Student: The target is an excisionase from Bacillota, or possibly one domain of it: MAKSIEDLSTKFLLTFEESSIYFGIGKNKLRNMANYSNTPPDWVVHNGNKTLIKRVLLEKYLLNAETI

The starting binder is a nanobody: QWQLVESGGGLVQAGGSLRLSCTASGFTDSPVLMGWYRQTAGNEREWVAHILKSGVARYADSVKGRFTISRDNAKNTVYLQMNSLKPEDTAVYYCATKRLLSSDPGRIGMYWGQGTPVTVSS

Predicted complex (target, then binder):
Amino acid sequence: MAKSIEDLSTKFLLTFEESSIYFGIGKNKLRNMANYSNTPPDWVVHNGNKTLIKRVLLEKYLLNAETI
Amino acid sequence: QWQLVESGGGLVQAGGSLRLSCTASGFTDSPVLMGWYRQTAGNEREWVAHILKSGVARYADSVKGRFTISRDNAKNTVYLQMNSLKPEDTAVYYCATKRLLSSDPGRIGMYWGQGTPVTVSS
Repeated sequence: MAKSIEDLSTKFLLTFEESSIYFGIGKNKLRNMANYSNTPPDWVVHNGNKTLIKRVLLEKYLLNAETI
Repeated sequence: QWQLVESGGGLVQAGGSLRLSCTASGFTDSPVLMGWYRQTAGNEREWVAHILKSGVARYADSVKGRFTISRDNAKNTVYLQMNSLKPEDTAVYYCATKRLLSSDPGRIGMYWGQGTPVTVSS
């Protein structure tokens, strides 16, 4: 069963699938953002083979991001 | 060619309401974030509210409970319903969008509208 935005808004860590629902960003775009640099962004957590997204930090990043 | 077309600004008495809108055209994809900023003379632009493509919205503390942001992804349009307006809300309001750059996937492009003035008289 797909998780609602209300449910996801209470979670600190989201999968790429959950992040796609919460942010409205495609999963492939999120993976590209997470893997763009050799140094992971502060909104990315690696847990073994699984990558998780710190929801609050990604939202803050999107708010504060600037172009070149 | 990109365009951000803003409308809805004007003169209103304190306690009144206005609804701003901003339509983005020339995009191949919907922006990841749409939002509103405002600027008074001699000051930097201040964040007011934003809304994610999913519909999740956030607000500056100074406008919480009075302003509501919404978006129509099919029309690439963002709205700001401003209720219970105060003289301190007087500013030029700017629509802004953020999108993922296709050439640099770790970078986010930010585009601004021309601004729409809002004056709240006492």

Where does it sit?

Tutor: On helices and loops spanning roughly target I21 to Y36 and R55 to I68, plus I5. Numbering is sequential along each chain, not an antibody scheme. The structures and binding effects, however plausible, are computed rather than measured.

Student: What do K53F and V56W do together in the binder's CDR2?

Tutor: That variant comes out behind the start in the prediction. Originally K53 rests against target G24, and V56 against target I5 and Y22. With both aromatics, no reliable pose emerges. Crowding is plausible, but neither edit can be blamed alone.

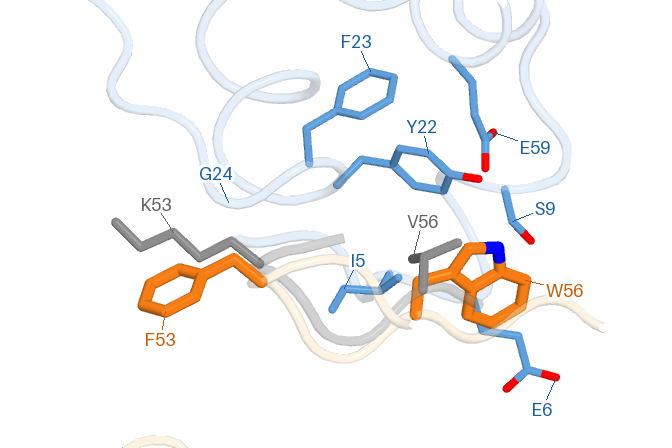
Binder edits K53F and V56W near target I5, Y22, F23 and G24, with old side chains gray, new ones orange and target residues blue. Here and below, any dashes link polar atoms that lie close in one sampled model; the discussion ignores those that don't recur across predictions.

Student: And S54E, in the same loop?

Tutor: It is less likely to bind, by the model. Binder S54 hydrogen-bonds to the target's Y22 backbone and nestles against Y22 and F23. The variant cannot be placed confidently, suggesting that long, charged glutamate fits this spot poorly.

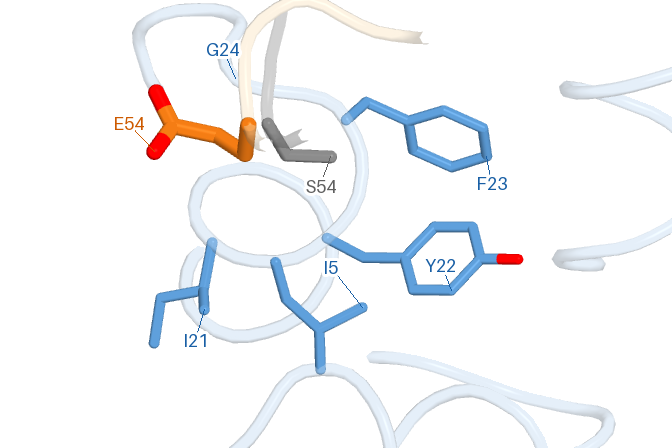
Binder edit S54E beside target I21, Y22, F23 and G24.

Student: What about R58T, also in CDR2?

Tutor: It comes out level in the prediction. Binder R58 hydrogen-bonds to target Y22 and forms a salt bridge with E59, but lies near the target's positive R55. Threonine makes only a hydrogen bond to E59, and binder D29 loses its salt bridge with target K29. Reduced repulsion may offset the lost attraction.

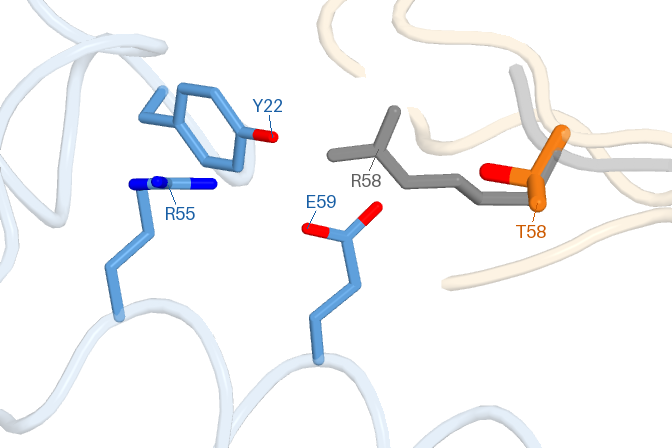
Binder edit R58T with target Y22, R55 and E59.

Student: How does H50N fare, at the beginning of CDR2?

Tutor: The modelled interface holds about steady, and the start remains the running best. Binder H50 hydrogen-bonds to target E59 and leans on L63, whereas asparagine only grazes L63. The contacts don't explain why that costs so little.

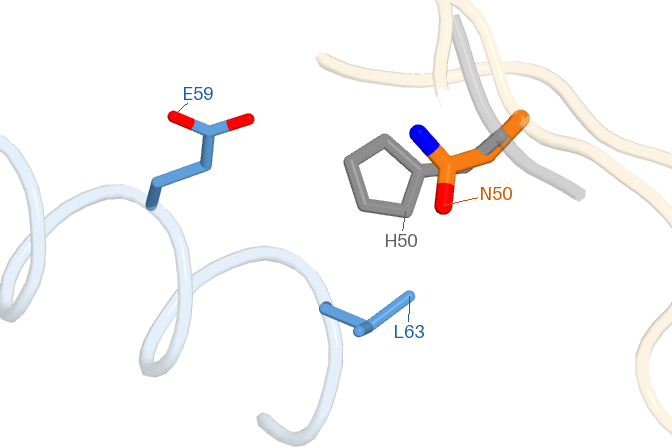
Binder edit H50N with target E59 and L63.

Student: What happens with L101S in CDR3?

Tutor: The modelled interface improves, making this the running best. Binder L101 has no stable target contact, while S101 makes a backbone hydrogen bond to target K29. Binder L33, H50 and L100 gain packing against target L63, E59 and I25 respectively, though binder D29 loses its salt bridge. Shedding an unengaged hydrophobic side chain may let the loop settle better.

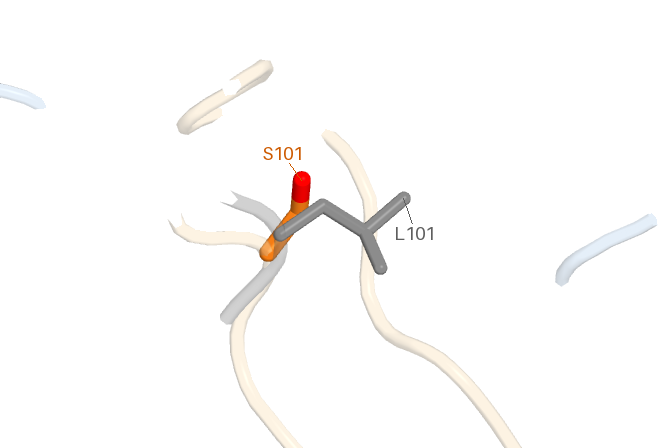
Binder edit L101S, with no target residue near enough to be drawn.

Student: With S101 in place, what about V32L in CDR1 plus I108L in CDR3?

Tutor: The pair falls behind in the prediction. Binder V32 touches target I25, while I108 lies against target Y61, L62 and A65 and makes a backbone hydrogen bond to T67. Afterwards the pose is uncertain. Both edits preserve hydrophobicity, so shape probably matters at one position or both.

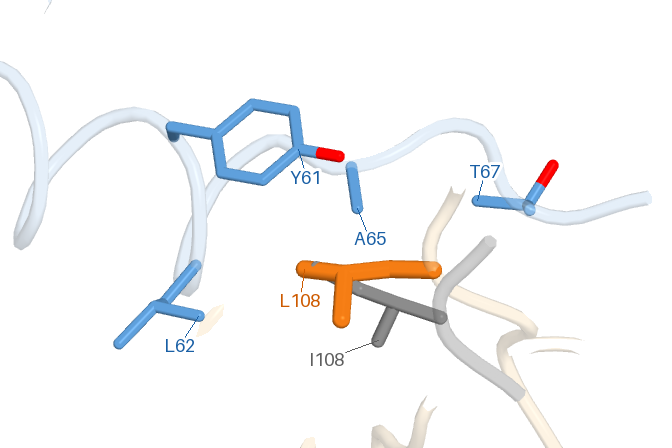
Binder edit I108L among target Y61, L62, A65 and T67.

Student: And G109D, further along CDR3?

Tutor: It is about as likely to bind, by the model, and is not kept. Binder G109 brushes target T67, and aspartate finds no lasting partner for its charge. Binder L33 and P105 also lose contact with target L63 and M33 respectively.

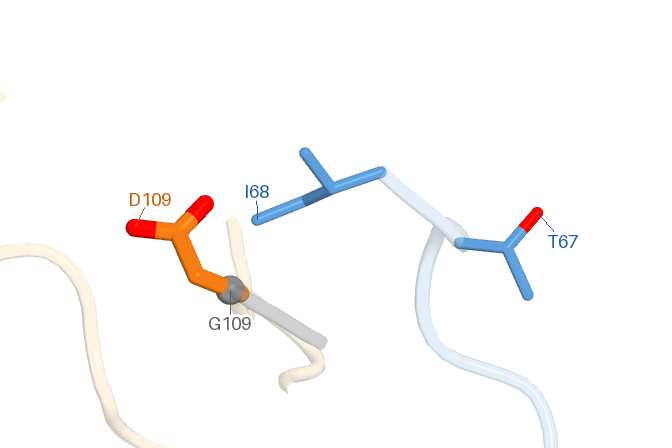
Binder edit G109D near target T67 and I68.

Student: What does P105Y do in that loop?

Tutor: The prediction is roughly a tie, so proline stays. Binder P105 meets target N32, M33 and Y36, while tyrosine retains only Y36. Binder M110 gains contact with target T67, perhaps compensating, although binder L33 loses target L63 and binder K98 loses its hydrogen bond to the target's A65 backbone.

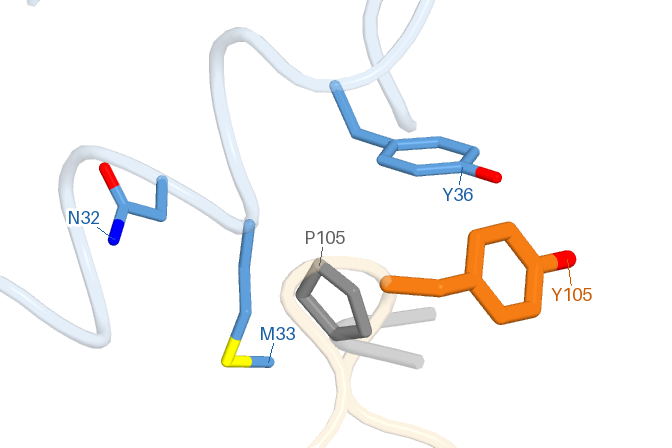
Binder edit P105Y beside target N32, M33 and Y36.

Student: How about R107K with G109L, both in CDR3?

Tutor: This variant comes out ahead in the prediction and becomes the running best. Binder R107 rests on target T67, whereas lysine merely skims target Y61. Leucine at 109 trades glycine's faint contact for packing against target I68, and binder P105 loses target M33. The new hydrophobic contact may help, but neither edit is isolated.

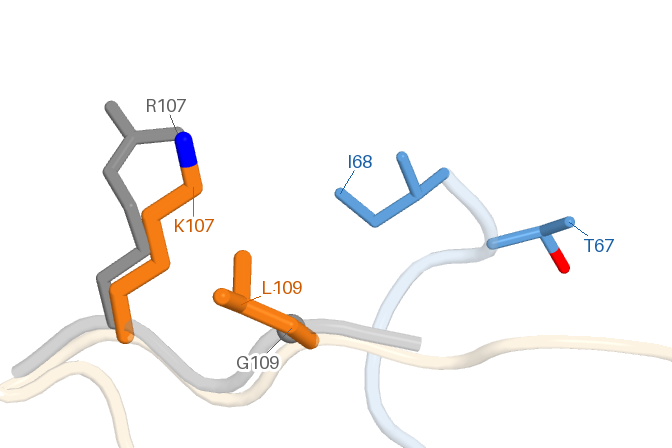
Binder edits R107K and G109L near target T67 and I68.

Student: Back in CDR2, what comes of L52F?

Tutor: The modelled interface deteriorates. Binder L52 sits against target Y22 and F23. Phenylalanine keeps F23 but leaves Y22 for target E59 and L62, while binder H50 and L33 lose their packing on those two. The larger ring seems to displace its neighbours.

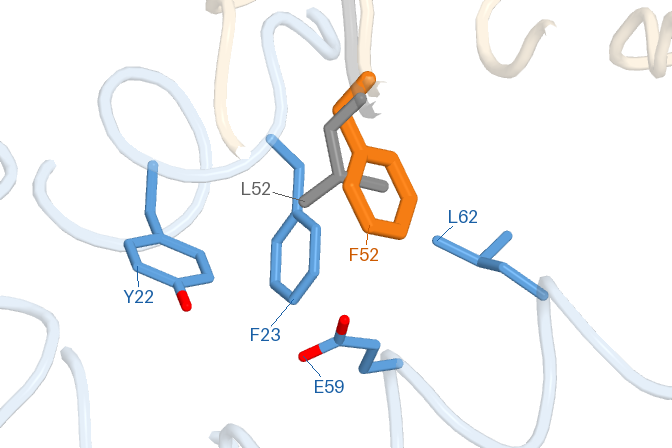
Binder edit L52F among target Y22, F23, E59 and L62.

Student: And P105F in CDR3?

Tutor: By the model, it is less likely to bind. Phenylalanine touches target N32 and Y36 just as proline does, and binder D104 gains a hydrogen bond to Y36, so the contacts leave this decline unexplained.

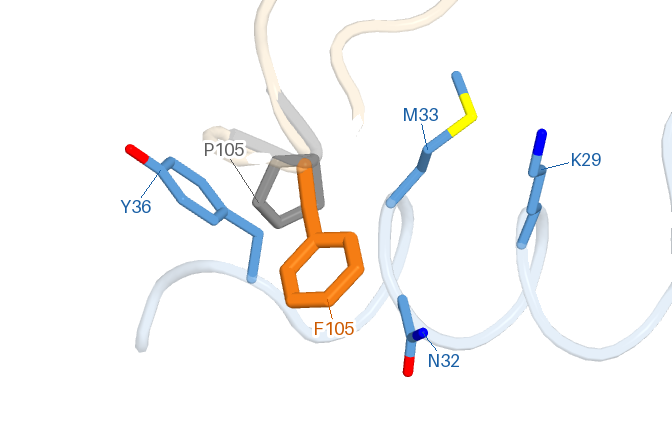
Binder edit P105F with target K29, N32, M33 and Y36.

Student: What about L100H, in the same loop?

Tutor: It comes out far behind in the prediction. Binder L100 fits against target I25, K29 and M33, and the histidine variant has no dependable pose. A polar, rigid ring probably suits this largely greasy patch poorly.

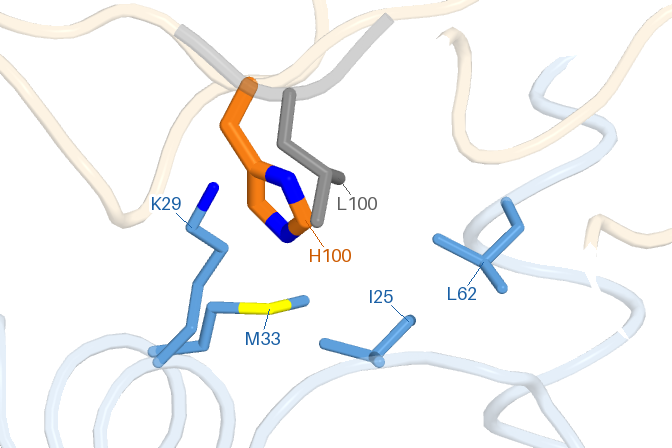
Binder edit L100H among target I25, K29, M33 and L62.

Student: How does L33N in CDR1 fare?

Tutor: The modelled interface deteriorates sharply. Binder L33 contacts target L62, leucine against leucine, and with asparagine the binder has no convincing placement. Burying an amide without hydrogen-bond partners would be costly, which may be the reason.

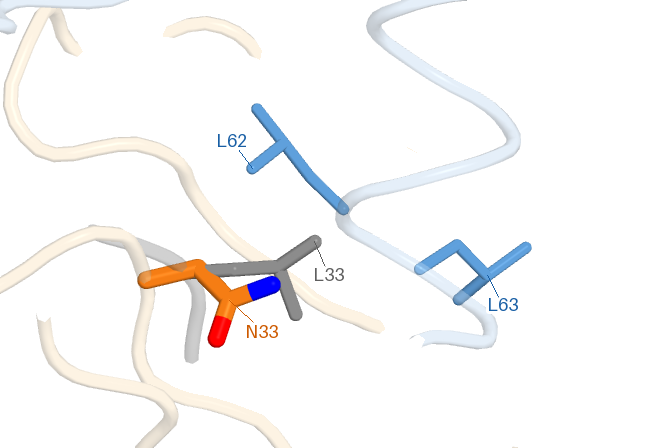
Binder edit L33N beside target L62 and L63.

Student: And L33I there, together with L109P in CDR3?

Tutor: That variant is less likely to bind, by the model. Isoleucine keeps target L62 and adds L63, but proline gives up binder L109's contact with target I68. Binder K98, D104 and P105 gain packing too, so extra contacts guarantee nothing. Proline might strain the loop, though the two effects cannot be separated.

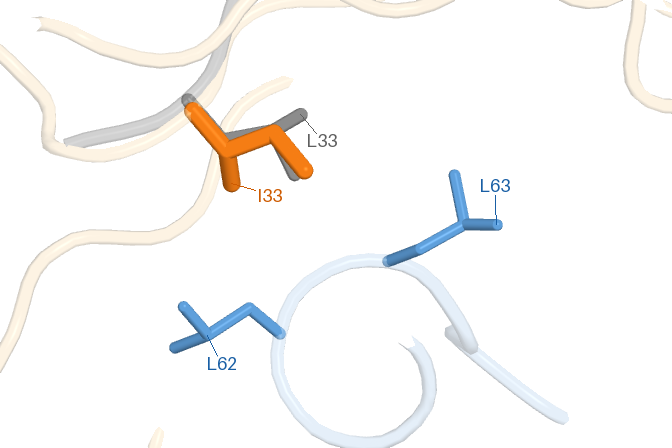
Binder edit L33I beside target L62 and L63.

Student: What does M110T do in CDR3?

Tutor: It comes out far ahead in the prediction and becomes the running best. Binder M110 lies against target T67, whereas threonine hydrogen-bonds to the target's A65 backbone. Binder K98 loses its bond to the backbone of target L62, but a short polar side chain apparently suits this loop edge much better.

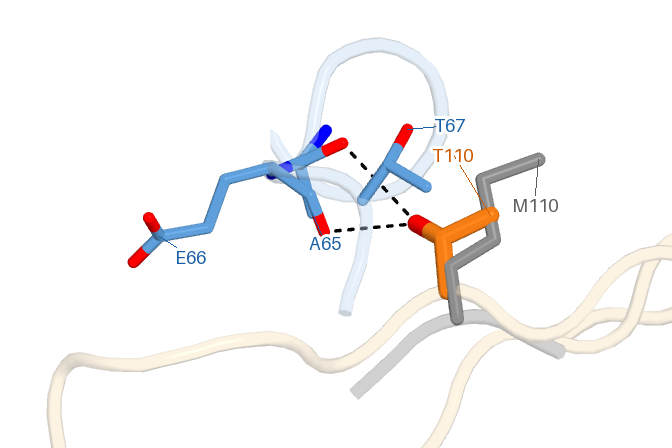
Binder edit M110T with target A65, E66 and T67.

Student: And L109Y next to it?

Tutor: The modelled interface is about unchanged, so leucine stays. With T110 present, binder L109 has no persistent target contact. Tyrosine reaches target I68 without evident benefit, suggesting that this contact matters little here.

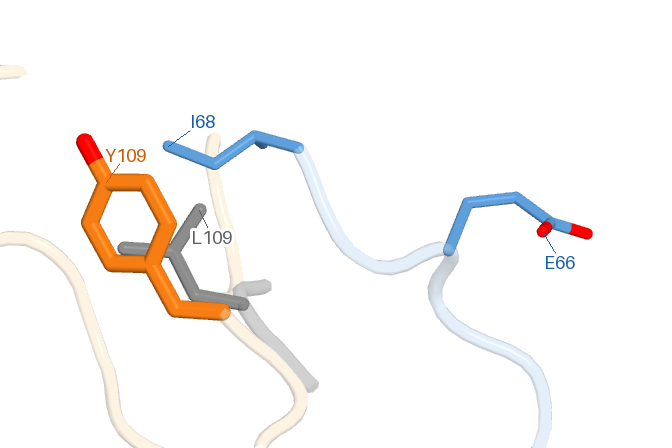
Binder edit L109Y near target E66 and I68.

Student: Which design is best overall?

Tutor: The one carrying L101S, R107K, G109L and M110T. By the model, it is far more likely to bind than the start, with moderate confidence in its interface. Its sequence is: QWQLVESGGGLVQAGGSLRLSCTASGFTDSPVLMGWYRQTAGNEREWVAHILKSGVARYADSVKGRFTISRDNAKNTVYLQMNSLKPEDTAVYYCATKRLSSSDPGKILTYWGQGTPVTVSS

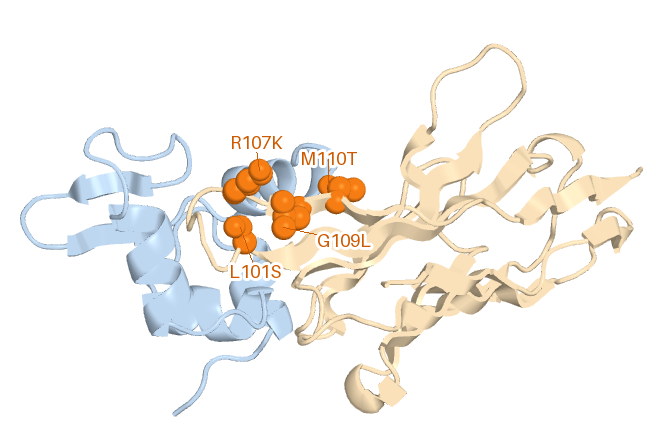
The whole final complex, with the target pale blue, the binder pale orange and side chains that differ from the start as orange spheres.

Student: So what does this target want from a binder?

Tutor: The predictions favor an aliphatic core: binder L100 against target I25, K29 and M33, binder L33 against target L62 and L63, and binder L52 against target Y22 and F23. Binder V32 and I108 extend that packing, though their separate importance is unresolved.

Around the core, they favor small polar residues making hydrogen bonds that involve backbone: binder S54, S101 and T110, with target Y22, K29 and A65 respectively. Binder positions 50, 58 and 109 tolerate some change, while neither aromatic beats proline at 105.

Above all, the predictions argue against polar replacements at binder positions 33 and 100. They also disfavor glutamate at 54, phenylalanine at 52 or 105, and paired bulky aromatics at 53 and 56.